The target was PTS sugar transporter subunit IIB.

Target sequence: MAKRLKLLTVCGFGVGTSLILKMTIEKVLKGNGIDAEVTNGDVTTASGAGADVIFTSNELYSQLKGNVSVPVIQIDNFMSSDEISEKALPVINKLI

Starting nanobody, numbered sequentially along the chain: EVQLVESGGGLVQAGGSLRLSCVASGIISSDDGLAWYRQPPGNERDWVATIHRGETEYADSVKGRFTVSRDNAKNTLYLQMNSLEPEDTATYYCWDHDRDIWGQGTLVTVSS

Folding the sequences together gives this model.
């Protein structure tokens, strides 16, 4: 079996909306028939988490982009399935 | 057709407690993510708390004071608010993430 993609959500400390972002990503994956693991982390765990793709907020994007070797996707509205589909699916489809 | 209705708001002295309820008028999945948001007067709507499949998350400003919970049998989402402060004054809304529907809101006023 092909290895299941691992998607990581990283939000700034004190923001506390990682669960909303995770739920929205999972909704998009389900709607597109994509089987992937979504886990929460913070900036200190991002490089060591073994993720294939990282989703993050505007506040952390520049910091993460320069410090990891995998695609980093900035999401502005964690509630928006449309934004997540538009930004994430081209990236995910290249990896599966 | 599902509607969300908040109740339990009112005027309370600082240090007091209130319990908000959000009742769904139709069938919602037990797997739906549910959240509380609040809109202070003259400000934008801010996230307060989320519950999904037993996982909960809180805004830092309410952590330790507020508790979100859910009764699936009653189709009801709760927000227990303790140690209320004037900064908690807002209209409180519930939100079903999966259906993208909002309640009409319930006003909480915390006086000093």
């Amino acid at each position: 079996m092909a290895k299941r993609l691992k998607l990581l959500t990283v939000c700034g400390f004190g923001v506390g909306t990682s669960l909303i972002l995770k739920m929205t990503i999972e909704k998009v994956l389900k709607g597109n028939g994509i089987d992937a693991e979504v886990t929460n982390g913070d900036v200190t765990t991002a490089s060591g988490a073994g993720a294939d793709v990282i989703f993050t907020s505007n506040e952390l994007y520049s910091q993460l982009k320069g410090n990891v070797s995998v695609p980093v996707i900035q999401i502005d509205n964690f509630m928006s399935s449309d934004e997540i589909s538009e930004k994430a699916l081209p990236v995910i489809n290249k990896l599966i | 057709e599902v509607q969300l209705v908040e109740s339990g708001g009112g005027l309370v002295q600082a240090g007091g407690s209130l319990r908000l309820s959000c009742v769904a008028s139709g069938i919602i999945s037990s797997d739906d993510g549910l959240a509380w948001y609040r809109q202070p007067p003259g400000n934008e709507r801010d996230w307060v708390a989320t519950i999904h499949r037993g996982e909960t998350e809180y805004a830092d400003s309410v952590k330790g004071r507020f508790t979100v919970s859910r009764d699936n049998a009653k189709n009801t989402l709760y927000l227990q608010m303790n140690s209320l402060e004037p900064e908690d004054t807002a209209t409180y809304y519930c939100w079903d993430h999966d259906r993208d529907i909002w309640g009409q809101g319930t006003l909480v006023t915390v006086s000093s």

All structures and effects on binding here were computed rather than measured, and may be mistaken.

## Design 1: D98W

The mutation D98W, in CDR3, was predicted to be neutral against the starting nanobody, which served as the template. The binder's D98 hydrogen-bonded through its backbone to target K27. Tryptophan kept that bond and lay against target K27 and K30, while binder E57 gained a hydrogen bond to target S18. The extra contact brought no clear advantage, so the template kept D98.

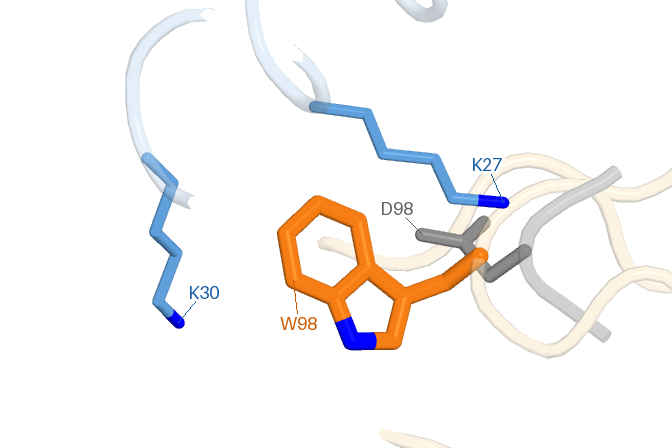
D98W is shown with the old side chain in gray, the new one in orange, and target K27 and K30 in blue. Dashes in these pictures mark polar contacts in a single prediction; the discussion ignores those that don't recur across predictions.

## Design 2: H52Y

In CDR2, H52Y was also predicted to be neutral. Histidine rested against target L19 and M23, and the longer tyrosine did the same while reaching target E26 with a hydrogen bond. Elsewhere, binder R53 formed a salt bridge with E26, binder E55 met L19, and binder E57 hydrogen-bonded to target S18. The contacts did not explain why these additions made so little difference, and the template stayed as it was.

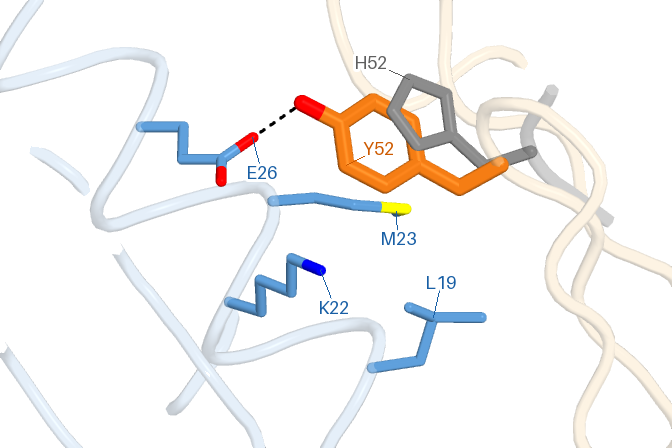
H52Y is shown beside target L19, K22, M23 and E26.

## Design 3: T50M

T50M was predicted to be deleterious. This CDR2 threonine sat against L19, I20 and M23, a hydrophobic patch on the target's helix. With methionine, the binder could not be placed with confidence. Although methionine suits such a surface chemically, it may have been too long for the space.

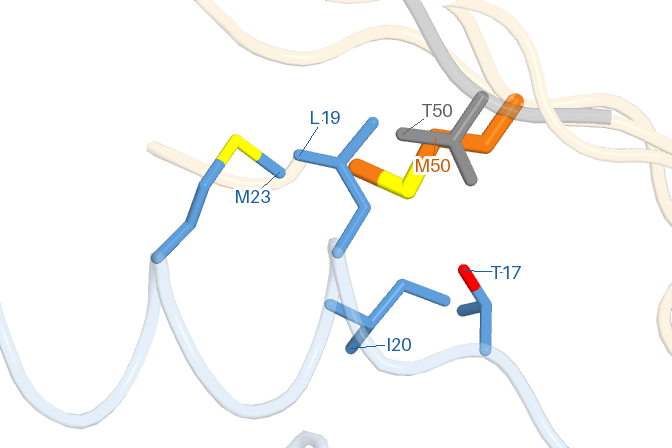
T50M appears with target T17, L19, I20 and M23.

## Design 4: G33Y

The prediction for G33Y, in CDR1, was strongly deleterious. Glycine only grazed target M23, and the tyrosine design gave no reliable model of the complex. A large ring might have crowded the helix or distorted the binder's own loop.

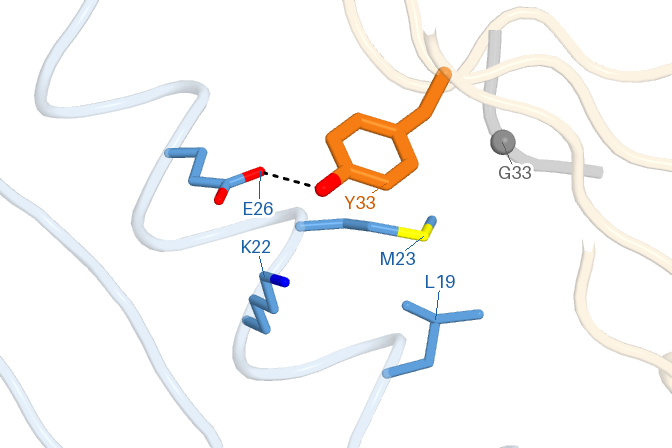
G33Y is drawn with target L19, K22, M23 and E26.

## Design 5: G33S

A much smaller mutation at the same site, G33S, was likewise predicted to be strongly deleterious. Glycine's glancing contact with target M23 again gave way to an uncertain placement. Since even serine was poorly tolerated, the position probably needed either the empty space or the backbone angles that glycine allows.

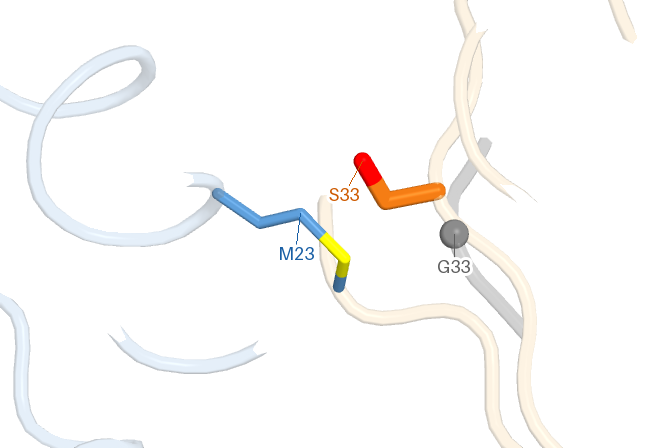
G33S is shown next to target M23.

## Design 6: H97K

In CDR3, H97K was predicted to have a strongly deleterious effect. The histidine nestled against target M23, T24 and K27, hydrogen-bonding to both the side chain and the backbone of T24. No dependable binding arrangement emerged with lysine. Its flexible chain probably could not stand in for a flat, polar ring, and its charge may have been unwelcome near K27.

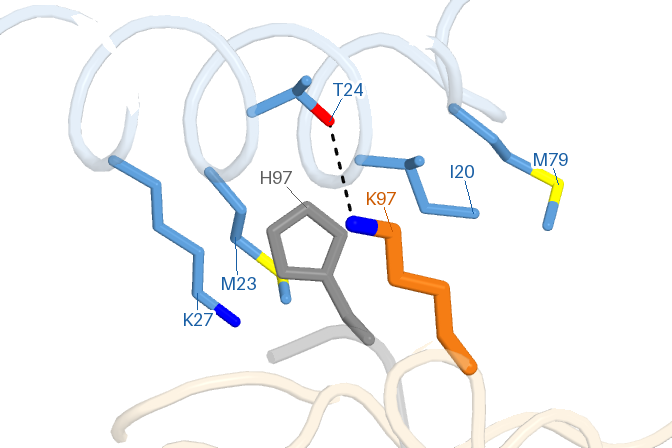
H97K appears among target I20, M23, T24, K27 and M79.

## Design 7: E57T

E57T, back in CDR2, was predicted to be deleterious. Glutamate lay along target T17 and L19 and accepted a hydrogen bond from the L19 backbone. The threonine design had no well-defined position on the target, perhaps because a short, branched side chain could not reach far enough toward L19.

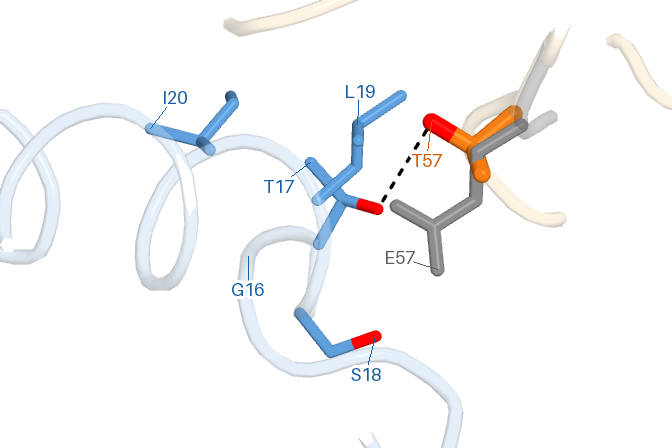
E57T is shown with the target stretch from G16 to I20.

## Design 8: E57P

Proline at that position, E57P, also drew a deleterious prediction. The complex was too uncertain to show what replaced glutamate's contacts with target T17 and L19. Like threonine, proline has little reach, and it may also have strained the binder's backbone. The template kept E57.

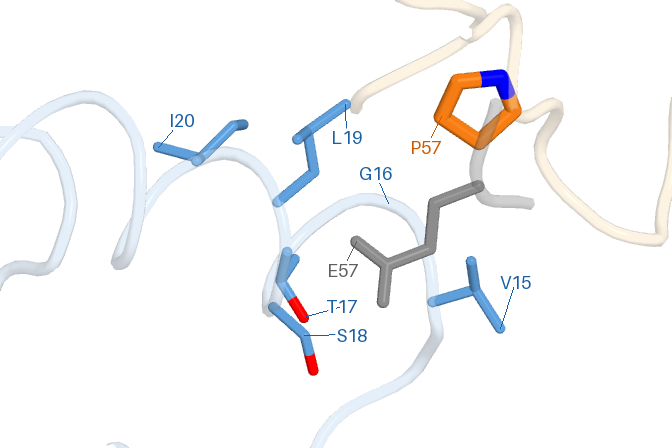
E57P is drawn alongside the target stretch from V15 to I20.

## Design 9: T56R

The neighboring mutation T56R was predicted to be neutral. Neither threonine nor arginine made a consistent contact with the target from this CDR2 position. That probably explained why a large change in size and charge mattered so little, and the mutation was not carried forward.

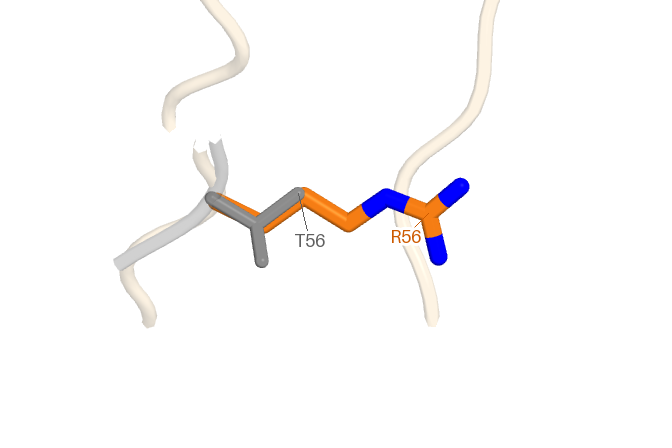
T56R is shown with no target residue near enough to draw.

## Design 10: Y58N

For Y58N, also in CDR2, the prediction was again neutral. Tyrosine had no lasting contact with the target, and asparagine merely brushed target G16. The aromatic ring seemed dispensable for modelled binding, but removing it offered no gain, so Y58 stayed.

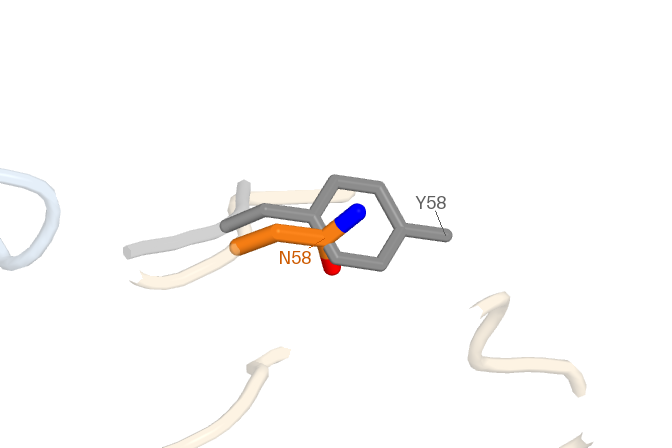
Y58N appears alone, with no target residue close enough to include.

## Design 11: H52K

H52K was predicted to be deleterious. Where histidine had leaned on target L19 and M23, lysine left the binder without a convincing placement, even though target E26 offered an opposite charge nearby. Given that tyrosine had been tolerated, a ring seemed more useful here than a possible salt bridge.

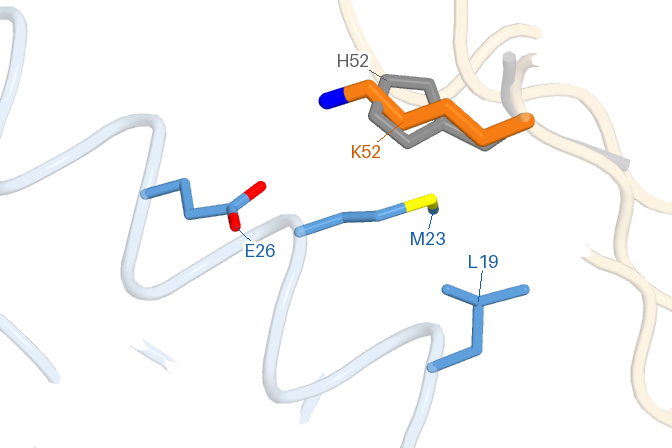
H52K is shown with target L19, M23 and E26.

## Design 12: Y58H

Y58H came out as neutral in the predictions. Histidine, like the tyrosine before it, did not steadily engage the target. Together with the asparagine design, this suggested that binder position 58 lay outside the working interface. The template was still the starting nanobody.

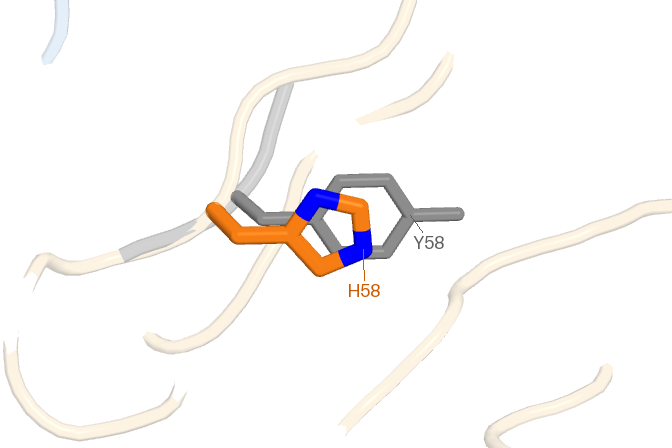
Y58H is drawn without target residues, as none lay close enough.

## Design 13: H97T

The mutation H97T was predicted to be strongly deleterious. It removed the ring that had fitted against target M23, T24 and K27, and no trustworthy complex resulted. Threonine can form hydrogen bonds, but probably could not make them to T24 from so short a side chain. The lysine and threonine results together pointed to a need for histidine's particular shape and bonding geometry.

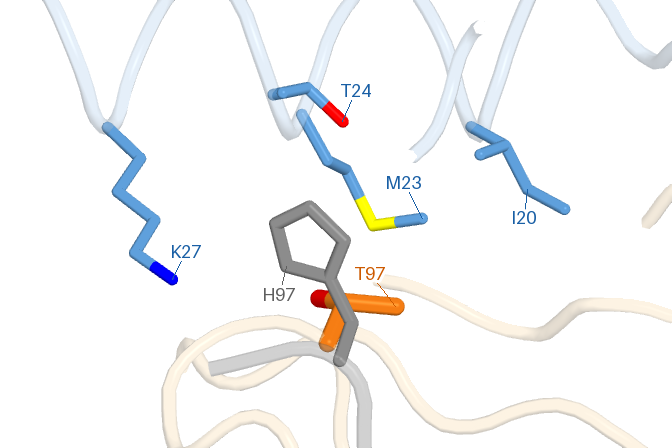
H97T appears with target I20, M23, T24 and K27.

## Design 14: E57H

E57H was predicted to be strongly beneficial, and this design became the template. Histidine stayed against target L19, but gave up glutamate's contact with target T17 and its hydrogen bond to the L19 backbone.

The whole binder also shifted. Its D31 gained a salt bridge with target K30, and its framework residue W47 left target T17 and picked up V15 and L19. Meanwhile, binder H52 lost contact with L19, and binder H97 lost its hydrogen bond to the backbone of target T24.

A ring may have suited the hydrophobic leucine better than a carboxylate did, while offering a broad face that threonine and proline lacked. The gain could also have come from the rearranged interface, and the two effects could not be separated.

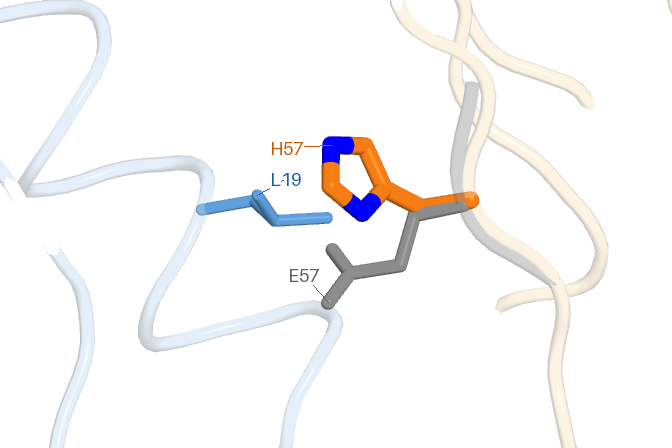
E57H is shown beside target L19, with the old binder laid onto the new pose.

## Design 15: R53K

Against the new template, R53K was predicted to be strongly deleterious. This CDR2 arginine sat near the like charge of target K30, whereas lysine made only a faint contact with target E26. Those contacts did not account for so large a loss. Preserving the positive charge was evidently not enough, and R53 stayed.

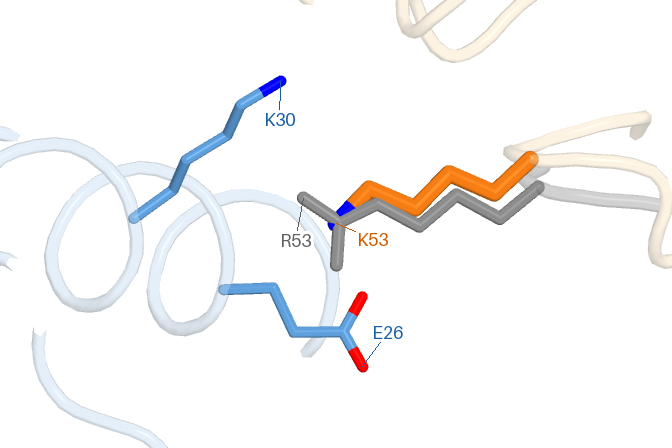
R53K is drawn with target E26 and K30.

## Design 16: H52M

A strongly deleterious effect was predicted for H52M. In this template, histidine pressed against target M23 and hydrogen-bonded to target E26. The methionine design could not be positioned reliably. Methionine is hydrophobic enough for M23, but like lysine it lacks a rigid ring, and its side chain cannot donate a hydrogen bond to E26. Both differences may have counted.

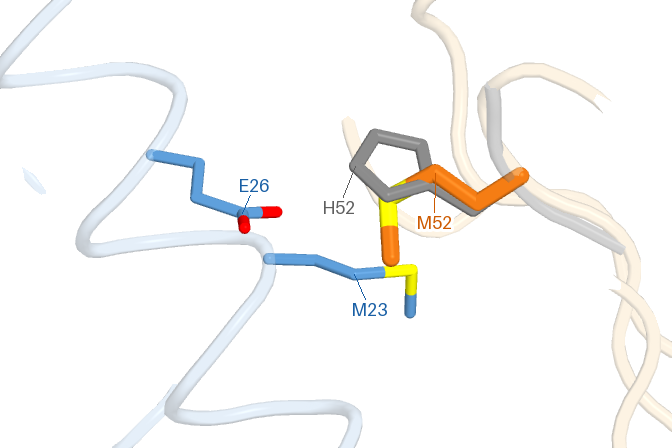
H52M is shown near target M23 and E26, with the variant laid onto the earlier design's pose.

## Design 17: D31Y

D31Y, in CDR1, was predicted to be strongly deleterious as well. Aspartate had formed the salt bridge with target K30 that appeared when the binder shifted. With uncharged, bulky tyrosine, the binding geometry became uncertain, suggesting that the charge pair helped hold the new arrangement.

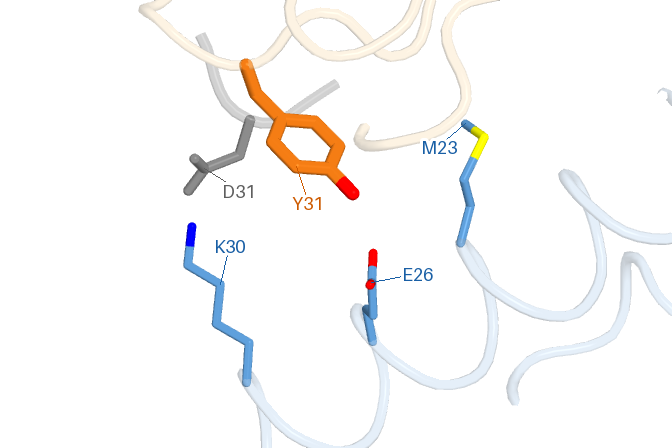
D31Y appears with target M23, E26 and K30.

## Design 18: H57F

Exchanging one ring for another in H57F was predicted to be neutral. Phenylalanine lay against target L19, as histidine had. This supported the idea that a flat ring on the leucine mattered more than histidine's polar nitrogens. The template retained H57.

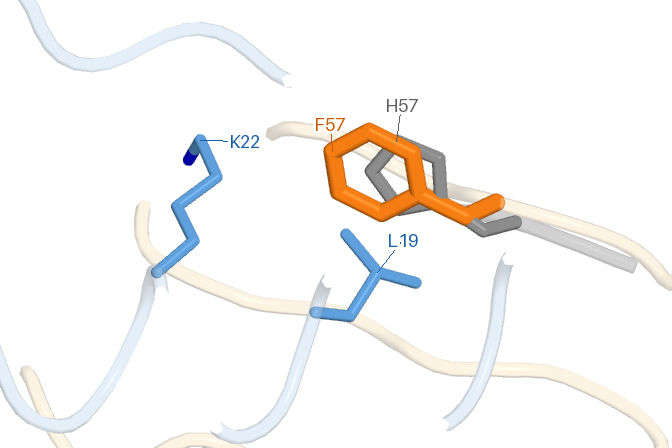
H57F is shown with target L19 and K22.

## Design 19: H52Y

H52Y, now made on the template carrying E57H, was predicted to be beneficial and was kept. Tyrosine preserved histidine's contact with target M23 and the hydrogen bond to target E26, and it also packed against E26. The same mutation had been neutral in the starting nanobody, so its value depended on E57H, possibly because the shifted binder presented the longer ring to the helix more favorably.

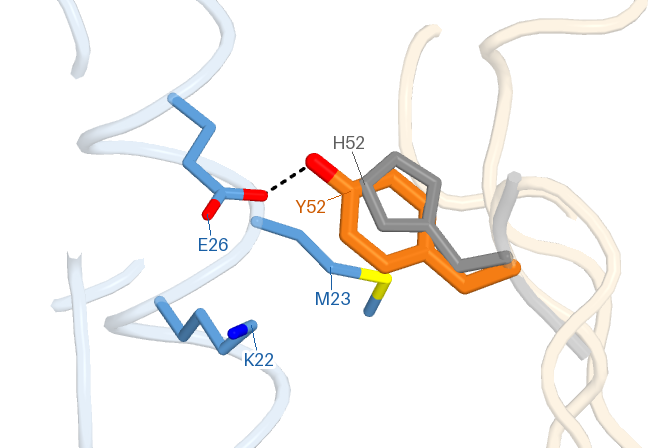
H52Y is drawn beside target K22, M23 and E26.

## The resulting nanobody and the target's preferences

The best design overall carried E57H and H52Y: EVQLVESGGGLVQAGGSLRLSCVASGIISSDDGLAWYRQPPGNERDWVATIYRGETHYADSVKGRFTVSRDNAKNTLYLQMNSLEPEDTATYYCWDHDRDIWGQGTLVTVSS

Together, these mutations were predicted to be strongly beneficial relative to the start, although the modelled interface carried only moderate confidence.

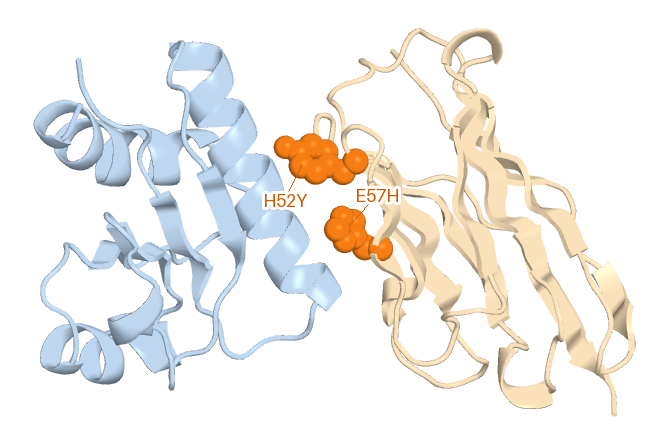
The whole final complex is shown with the target in pale blue, the binder in pale orange, and the side chains from E57H and H52Y as orange spheres.

The predictions favored a binder that covered the target's hydrophobic helical surface and the loop residue M79. In the final model, binder W47 lay on target V15, G16 and L19, with binder T50 and H57 also meeting L19. Binder W95 covered target I20 and M79, and binder H97 spanned target M23, T24 and M79 while hydrogen-bonding to T24. Binder D98 and D100 touched target K27 and M79, respectively. Beside this core, salt bridges joined binder D31 to target K30 and binder R53 to target E26. The two tryptophans were never mutated, so their importance rested on modelled contacts alone.

At binder position 57, the predictions favored a ring against target L19, either histidine or phenylalanine. At 52 they favored a ring able to hydrogen-bond to target E26, with tyrosine preferred once H57 was present. They also favored keeping the binder's histidine at 97, aspartate at 31, arginine at 53, compact threonine at 50 and glycine at 33.

They argued against adding a side chain at 33, methionine at 50, flexible chains in place of the rings at 52 and 97, threonine at 57 or 97, and proline at 57. The mutations tried at 56, 58 and 98 were tolerated but offered no predicted gain, even when they added contact with the target.